# Designing a minibinder against a cell wall hydrolase

The target is a cell wall hydrolase from a Rhodospirillaceae bacterium.

Target sequence: MSVTSLIAGTLMLATSAEATLISNPDIFCLSHAIYWETRGVEAQGASMVGEVVLNRVEHEEFPNTVCDVVNQPWQFAASSAMGAPIIEPQAFDDSVRVAIDTYLSGDPDNDALFFINSSVGMPNWARTLQVVGRYGDHVFLTFRDQ

Starting binder: MSFFEKRMAKLTPEERAHELRLLLEQFEIYANSPEYSEESREFWRRIAEKVRKMLEEVEKEMQ

Backbone model:
């Protein structure tokens, strides 16, 4: 018969978690946000990126769906990278696991709404925010209390 | 409450059970997939068990 069976088997392994994500748009978009920002590296920092997305969905100043938050222009790397090929399938699988854990079991007790890469200086837009923590390569921030 | 729990609270018990059954079916497939590492299968078993417990609670509400 054909070599197609071997290739199809490999592709199914690479996309089995993606098939679940496609049928659940929240998990799909959350996984991509985590992947493109962190590659799933530093599980605590990756989880906190996911928490920022979910906290935004619950906040009136932001869109009220996961995918609309992730696709906001200039907010997440995923907004311009969505649809690009996943070159690092293991890093994507790591990001899926972090996304599912965050989505199902995350504790929204943090109130982070923003993050910046810790290797850059504090941008002007972030100077009015309150730092809530540093995890992985990112500094996490929220609105100041009144 | 997790984000998922808040979302599920907006649904009827019947809708919650339907969504949980779909997730559970998929996660159990992954938990038993010979193509995954044992570490990955352990992760999917833990997630499937969490969803199974949620489904059991919803099914009690429907009785």
């Amino acid at each position: 018969m054909s070599v197609t069976s071997l290739i199809a088997g490999t592709l199914m392994l690479a996309t089995s978690a993606e098939a679940t994500l496609i049928s659940n748009p929240d998990i799909f978009c959350l996984s991509h946000a985590i992947y493109w920002e962190t590659r799933g590296v530093e599980a605590q920092g990756a989880s906190m990126v996911g928490e920022v997305v979910l906290n935004r969905v619950e906040h009136e100043e932001f869109p009220n769906t996961v995918c609309d938050v992730v696709n906001q222009p200039w907010q997440f790397a995923a907004s311009s990278a969505m649809g690009a090929p996943i070159i690092e399938p293991q890093a994507f699988d790591d990001s899926v696991r972090v996304a599912i854990d965050t989505y199902l079991s995350g504790d929204p007790d943090n109130d982070a709404l923003f993050f910046i890469n810790s290797s850059v200086g504090m941008p002007n837009w972030a100077r009015t925010l309150q730092v809530v923590g540093r995890y992985g390569d990112h500094v996490f921030l929220t609105f100041r209390d009144q | 409450m997790s984000f998922f729990e808040k979302r599920m609270a907006k649904l009827t018990p019947e809708e919650r059970a339907h969504e949980l059954r779909l997730l559970l079916e998929q996660f159990e497939i992954y938990a038993n997939s010979p193509e995954y590492s044992e570490e990955s299968r352990e992760f999917w078993r833990r997630i499937a068990e969490k969803v199974r417990k949620m489904l059991e609670e919803v099914e009690k509400e429907m009785q």

All structures and binding effects here come from computation, not measurement.

## Design 1

Problem: Are M1→Q, F4→P, E19→K and Y30→F worth making in the binder?

Solution: Probably not; binding is predicted to fall sharply. At the start, binder F4 rests on target Y103 and L104 and shares a backbone hydrogen bond with Y103, while binder Y30 touches target A17. The other edited positions make little contact. The variant cannot be placed reliably. Proline lacks a backbone NH and may spoil that bond, though no edit is isolated.

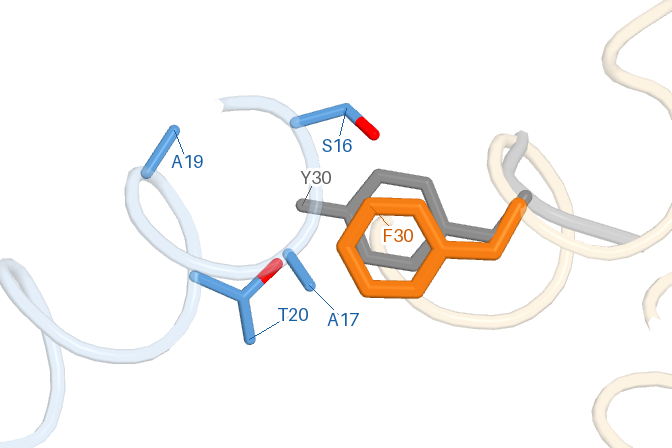
Y30→F, overlaid on the earlier pose, with the old side chain gray, the new one orange and target S16, A17 and T20 blue. The close-ups each come from a single predicted structure, whose polar contacts are dashed; the discussion ignores those that don't recur across predictions.

## Design 2

Problem: Does Q26→L make this a weaker binder?

Solution: Not weaker, just about equivalent in the prediction, so the start remains the running best. Glutamine and leucine both lie against target T20 from the binder's second helix, suggesting that this contact needs no amide.

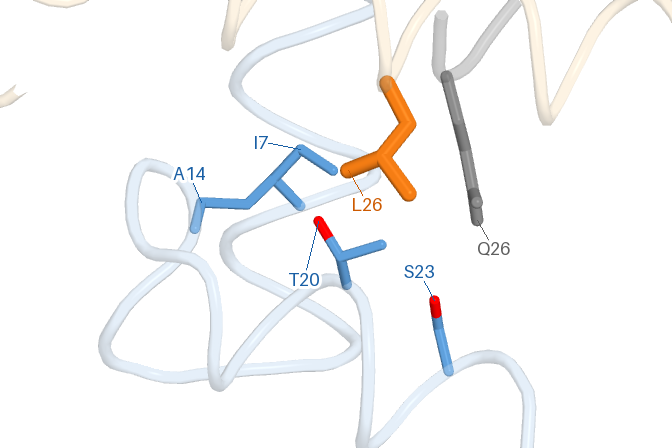
Q26→L beside target A14, T20 and S23.

## Design 3

Problem: Is there any binding benefit from S2→F?

Solution: None; it is a predicted liability. In the binder's opening loop, S2 hydrogen-bonds to the backbone of target L104. Phenylalanine cannot, and instead lies along target S105, G106 and P108. Binder F4 also loses its backbone bond to target Y103. The added surface apparently does not repay the lost bonds.

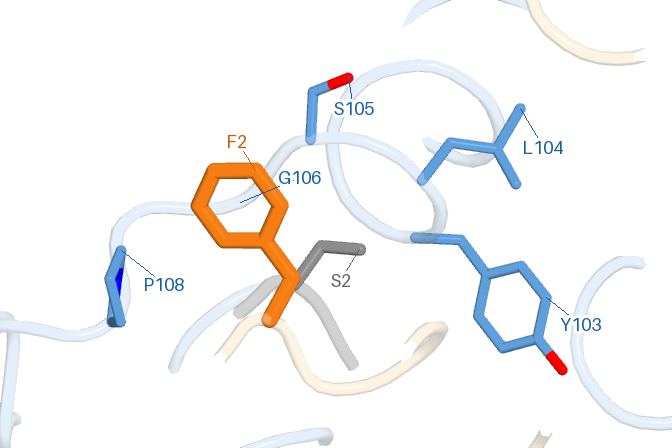
S2→F with target L104, S105, G106 and P108.

## Design 4

Problem: Where does the variant with F3→I and E35→M stand relative to the running best?

Solution: Far behind in predicted binding, with no dependable placement. F3, in the binder's first helix, nestles among target L54, V57, E58 and Y103, whereas binder loop residue E35 only grazes target L13. Isoleucine may fill that largely hydrophobic site less well than a ring, but either edit could contribute.

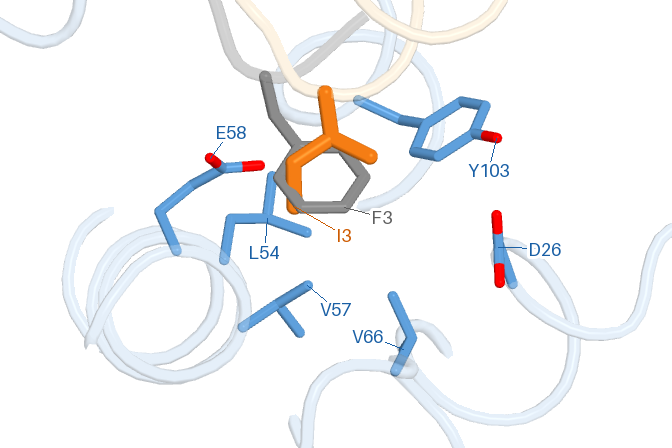
F3→I among target L54, V57, E58 and Y103.

## Design 5

Problem: Does F4→L damage the interface?

Solution: No, binding is expected to hold, though the edit is not kept. Leucine preserves the packing against target Y103 and L104 and the backbone bond to Y103, so a ring seems optional here. The binder shifts: its S2 trades a hydrogen bond for packing at target L104, and its F3 gains a backbone bond to target Y103.

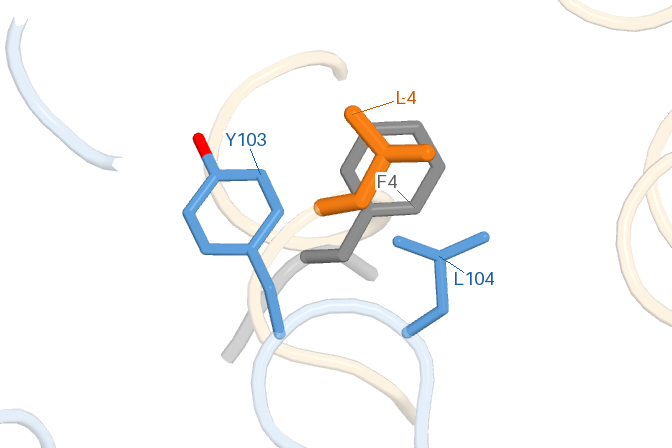
F4→L against target Y103 and L104.

## Design 6

Problem: Is the variant with F3→Y and Y30→L a weaker or stronger partner for the target?

Solution: Much stronger, by prediction, and it becomes the running best. Binder Y3 keeps phenylalanine's neighbors, while L30 in the second helix reaches target T20 as well as A17. Binder F27 and W44 newly meet target I100 and V96, respectively. The smaller leucine may let the helices settle closer, although the edits are not tested separately.

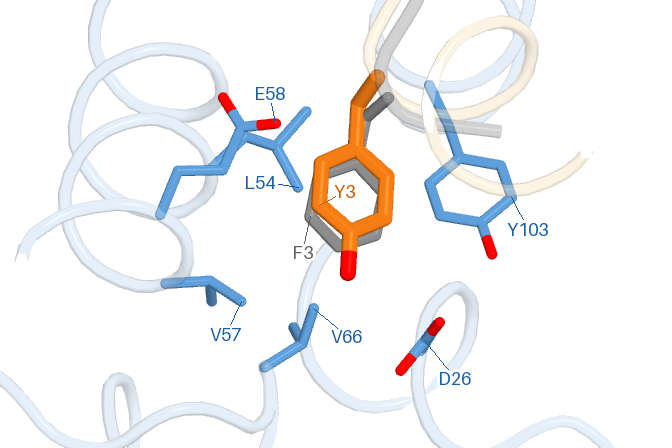
F3→Y among target L54, V57, E58 and Y103.

## Design 7

Problem: Are M1→K, Q26→M, L30→I and F43→M worth it?

Solution: Probably not; a large drop in binding is predicted. Binder M26 touches target T20, L21 and N24 but gives up glutamine's hydrogen bonds to S23 and N24. In the third helix, binder M43 keeps target R97 but loses I100, and binder S40 loses its bond to target R97. Binder I30 keeps leucine's partners, and position 1 stays peripheral. Poorer coverage of target I100 is one possible cause among several.

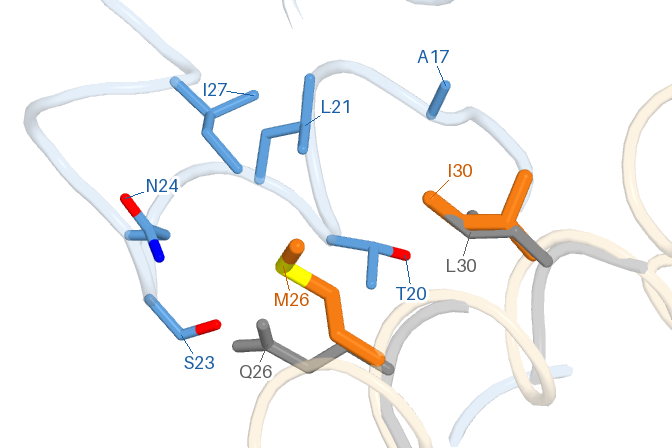
Q26→M and L30→I near target A17, T20, L21 and N24, with the old binder overlaid on the new pose.

## Design 8

Problem: Does W44→Y weaken the binder's hold on the target?

Solution: No, it is predicted to strengthen it, and Y44 joins the running best. Tryptophan, in the third helix, contacts target A17, V96 and I100. Tyrosine retains I100 and hydrogen-bonds to target D93. A smaller aromatic side chain may fit this spot better; how much the hydroxyl adds is unclear.

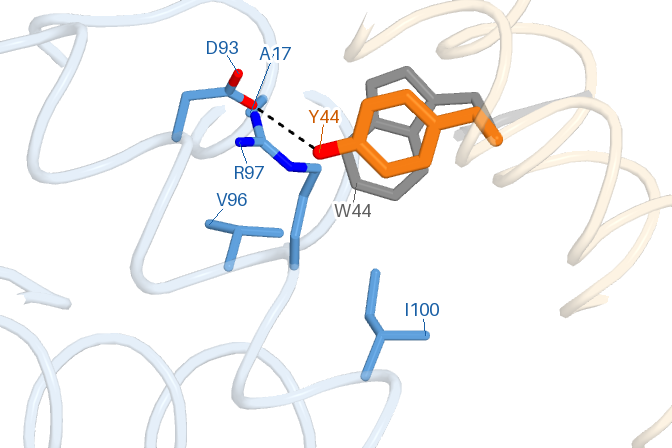
W44→Y with target A17, D93, V96 and I100.

## Design 9

Problem: Does F43→N bring any binding benefit?

Solution: None; the predicted cost is large. Binder F43 spans target R97, I100 and D101, but asparagine reaches only R97, and binder Y36 stops packing against target A17. This lone edit suggests that a small polar group cannot replace the ring's broad nonpolar surface.

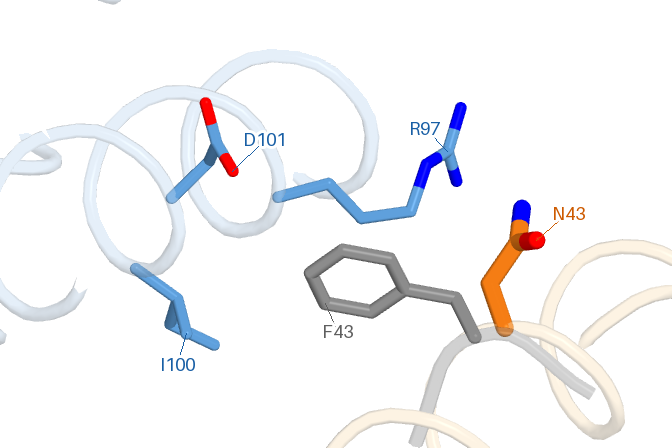
F43→N facing target R97, I100 and D101.

## Design 10

Problem: Where do R7→H, F27→Y, E39→D and Y44→D leave the binder relative to the running best?

Solution: Far behind, by prediction, with no trustworthy bound structure. Beforehand, binder R7 forms a salt bridge with target D26, binder F27 covers target I100 and L104, and binder E39 just brushes target R97. Histidine is short and mostly neutral, a poor stand-in for arginine. Aspartate at binder position 44 could also repel target D93. The blame cannot be divided among the edits.

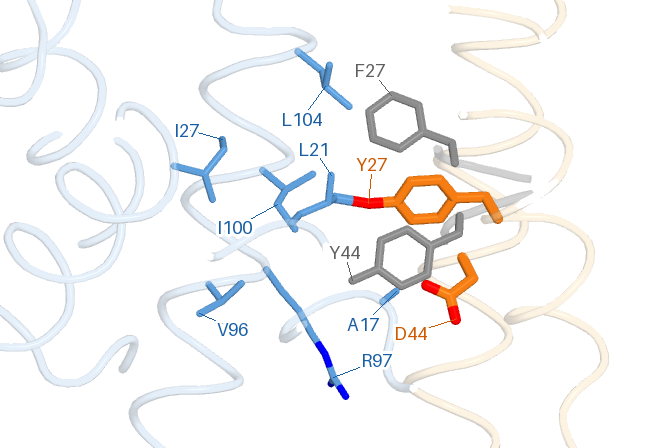
F27→Y and Y44→D near target I27, V96, I100 and L104.

## Design 11

Problem: Do Y3→F and Q26→L harm the interface?

Solution: No, modelled binding holds, and the running best stays. Binder F3 keeps tyrosine's neighbors, hinting that the hydroxyl is dispensable. Binder L26 exchanges a hydrogen bond to target S23 for contact with L21. Binder K6 and S40 lose their polar links to target E58 and D93, respectively, without evident net cost.

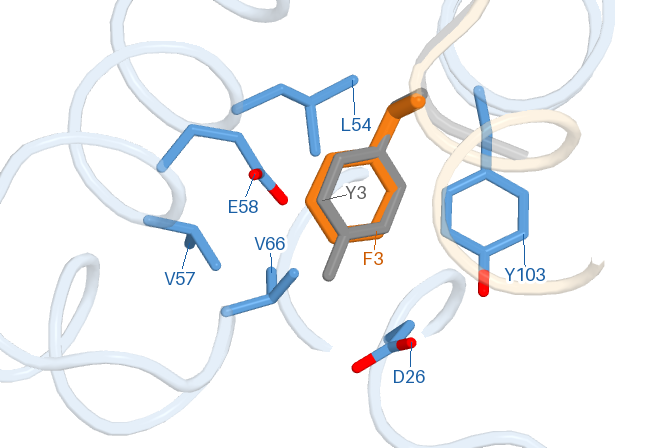
Y3→F among target L54, V57, E58 and Y103.

## Design 12

Problem: Do Y3→F and K6→R make a weaker or stronger partner?

Solution: Apparently neither, in the prediction, so they are not carried forward. Arginine in the first helix keeps lysine's salt bridge with target E58, and the binder's ring at position 3 keeps its contacts. That phenylalanine again serves points indirectly to Y30→L as the useful edit in design 6.

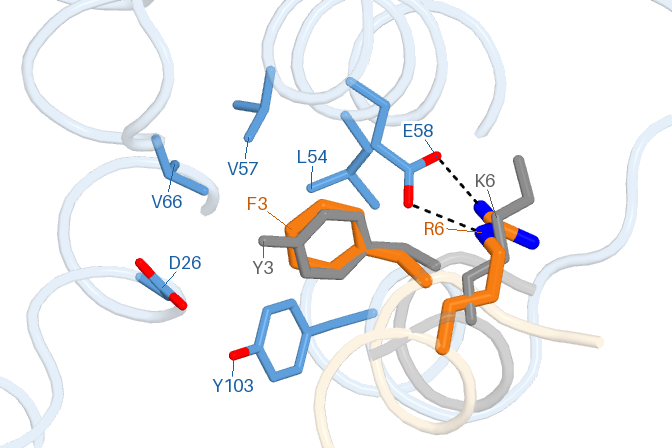
Y3→F and K6→R with target V57, E58 and Y103.

## Design 13

Problem: Is it worth combining Y3→S, F27→G, L30→R and F43→R?

Solution: Probably not; predicted binding falls steeply, and the variant's position is uncertain. The original side chains cover nonpolar target surface, including L54, V57, A17, I100 and L104. Serine and glycine would likely leave gaps, glycine can destabilize a helix, and arginine's charge is costly to bury. Any of these could contribute.

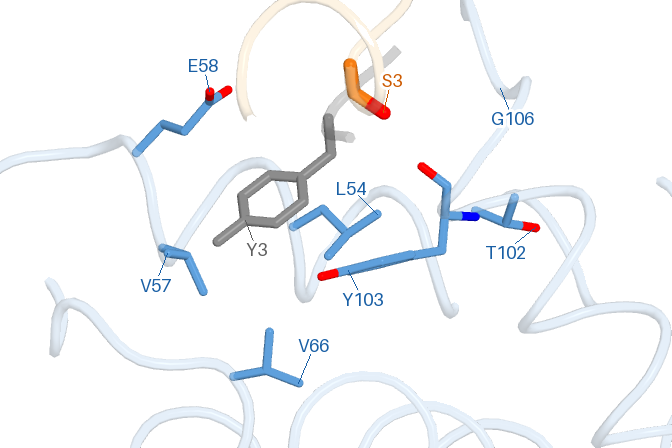
Y3→S, overlaid on the earlier pose, near target L54, V57, E58 and Y103.

## Design 14

Problem: Do K6→T and S40→R make the binder weaker?

Solution: Yes, far weaker in the prediction. Binder T6 loses the salt bridge to target E58. Binder S40, in the third helix, hydrogen-bonds to target D93 and R97; arginine pairs with D93 but brings its positive charge close to R97. Since design 11 tolerates losing the E58 bridge, repulsion or crowding at position 40 is the likelier explanation.

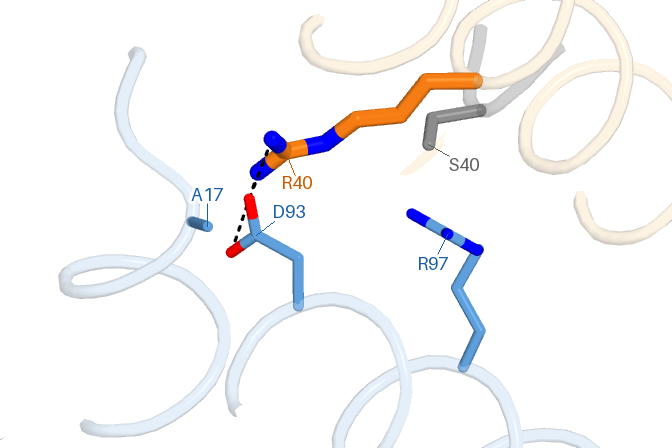
S40→R with target A17, D93 and R97.

## Design 15

Problem: Is there any binding benefit from Y3→F, Q26→L, Y44→F and I47→F?

Solution: Yes, a predicted benefit, and all four enter the running best. In the third helix, binder F47 extends beyond target I100 to D101 and L104, while binder F44 gives up the bond to target D93 and gains V96. Binder F3 adds target V66, and binder L26 leaves target T20 and S23 for N24. Broader hydrophobic coverage may explain the gain. The first two edits are neutral together in design 11, which points toward positions 44 and 47 without separating them.

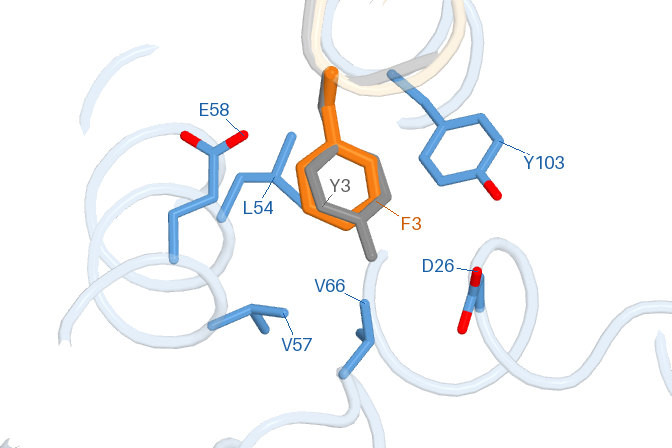
Y3→F among target L54, V57, V66 and Y103.

## Design 16

Problem: Where does the variant with Y36→L and F43→W stand against the running best?

Solution: Level in predicted binding, so neither edit is kept. Binder loop residue Y36 hydrogen-bonds to target T20 and the A17 backbone, whereas leucine only skims A17 and D93. Binder W43 keeps target R97 but loses I100 and D101. Although binder L30 gains target A17 and binder F47 gains target R97, the contacts do not readily explain the tie.

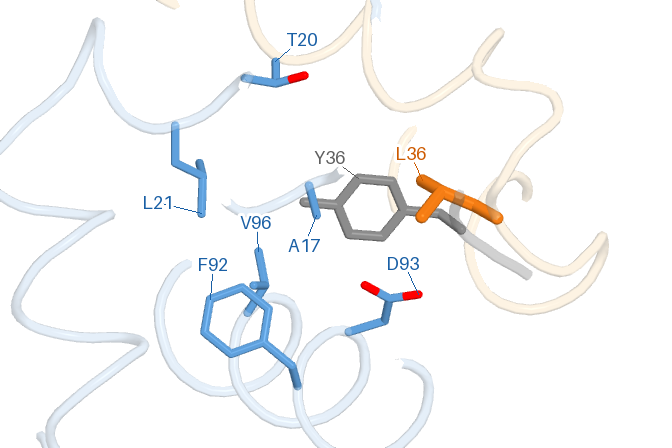
Y36→L near target A17, T20, D93 and V96.

## What this target wants

The best binder overall is design 15, predicted to bind far better than the start. Its net edits are Q26→L, Y30→L, W44→F and I47→F.

Final binder: MSFFEKRMAKLTPEERAHELRLLLELFEILANSPEYSEESREFFRRFAEKVRKMLEEVEKEMQ

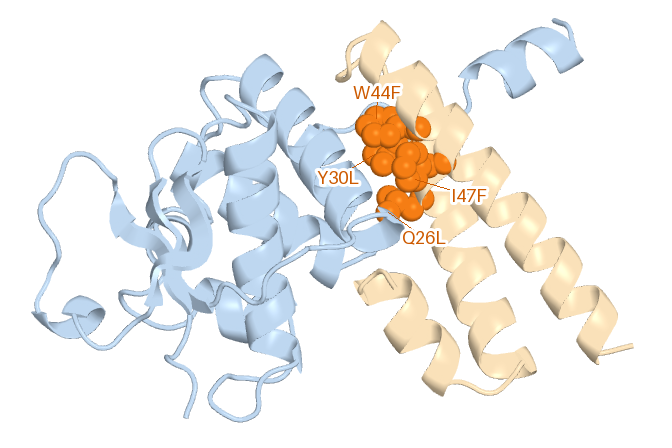
The final complex, with the target pale blue, the binder pale orange and side chains that differ from the start as orange spheres.

The predictions favor an aromatic ring at binder position 3, against target L54, V57 and Y103, with phenylalanine or leucine at position 4. They also favor a cluster of phenylalanines at binder positions 27, 43, 44 and 47 around target I100, and leucine at binder position 30 beside target T20.

Around this core, they favor serines at binder positions 2 and 40, bonding to the target's L104 backbone and its D93 and R97 pair, respectively. Positive side chains at binder positions 6 and 7 complement target E58 and D26. Binder position 26 accepts glutamine or leucine, and binder L36 with W43 is tolerated.

The clearest things to avoid are phenylalanine at binder position 2 and asparagine at 43. Combined edits also caution, less directly, against removing the ring at 3 or 27, proline at 4, charges in the hydrophobic core, and arginine at 40 beside target R97.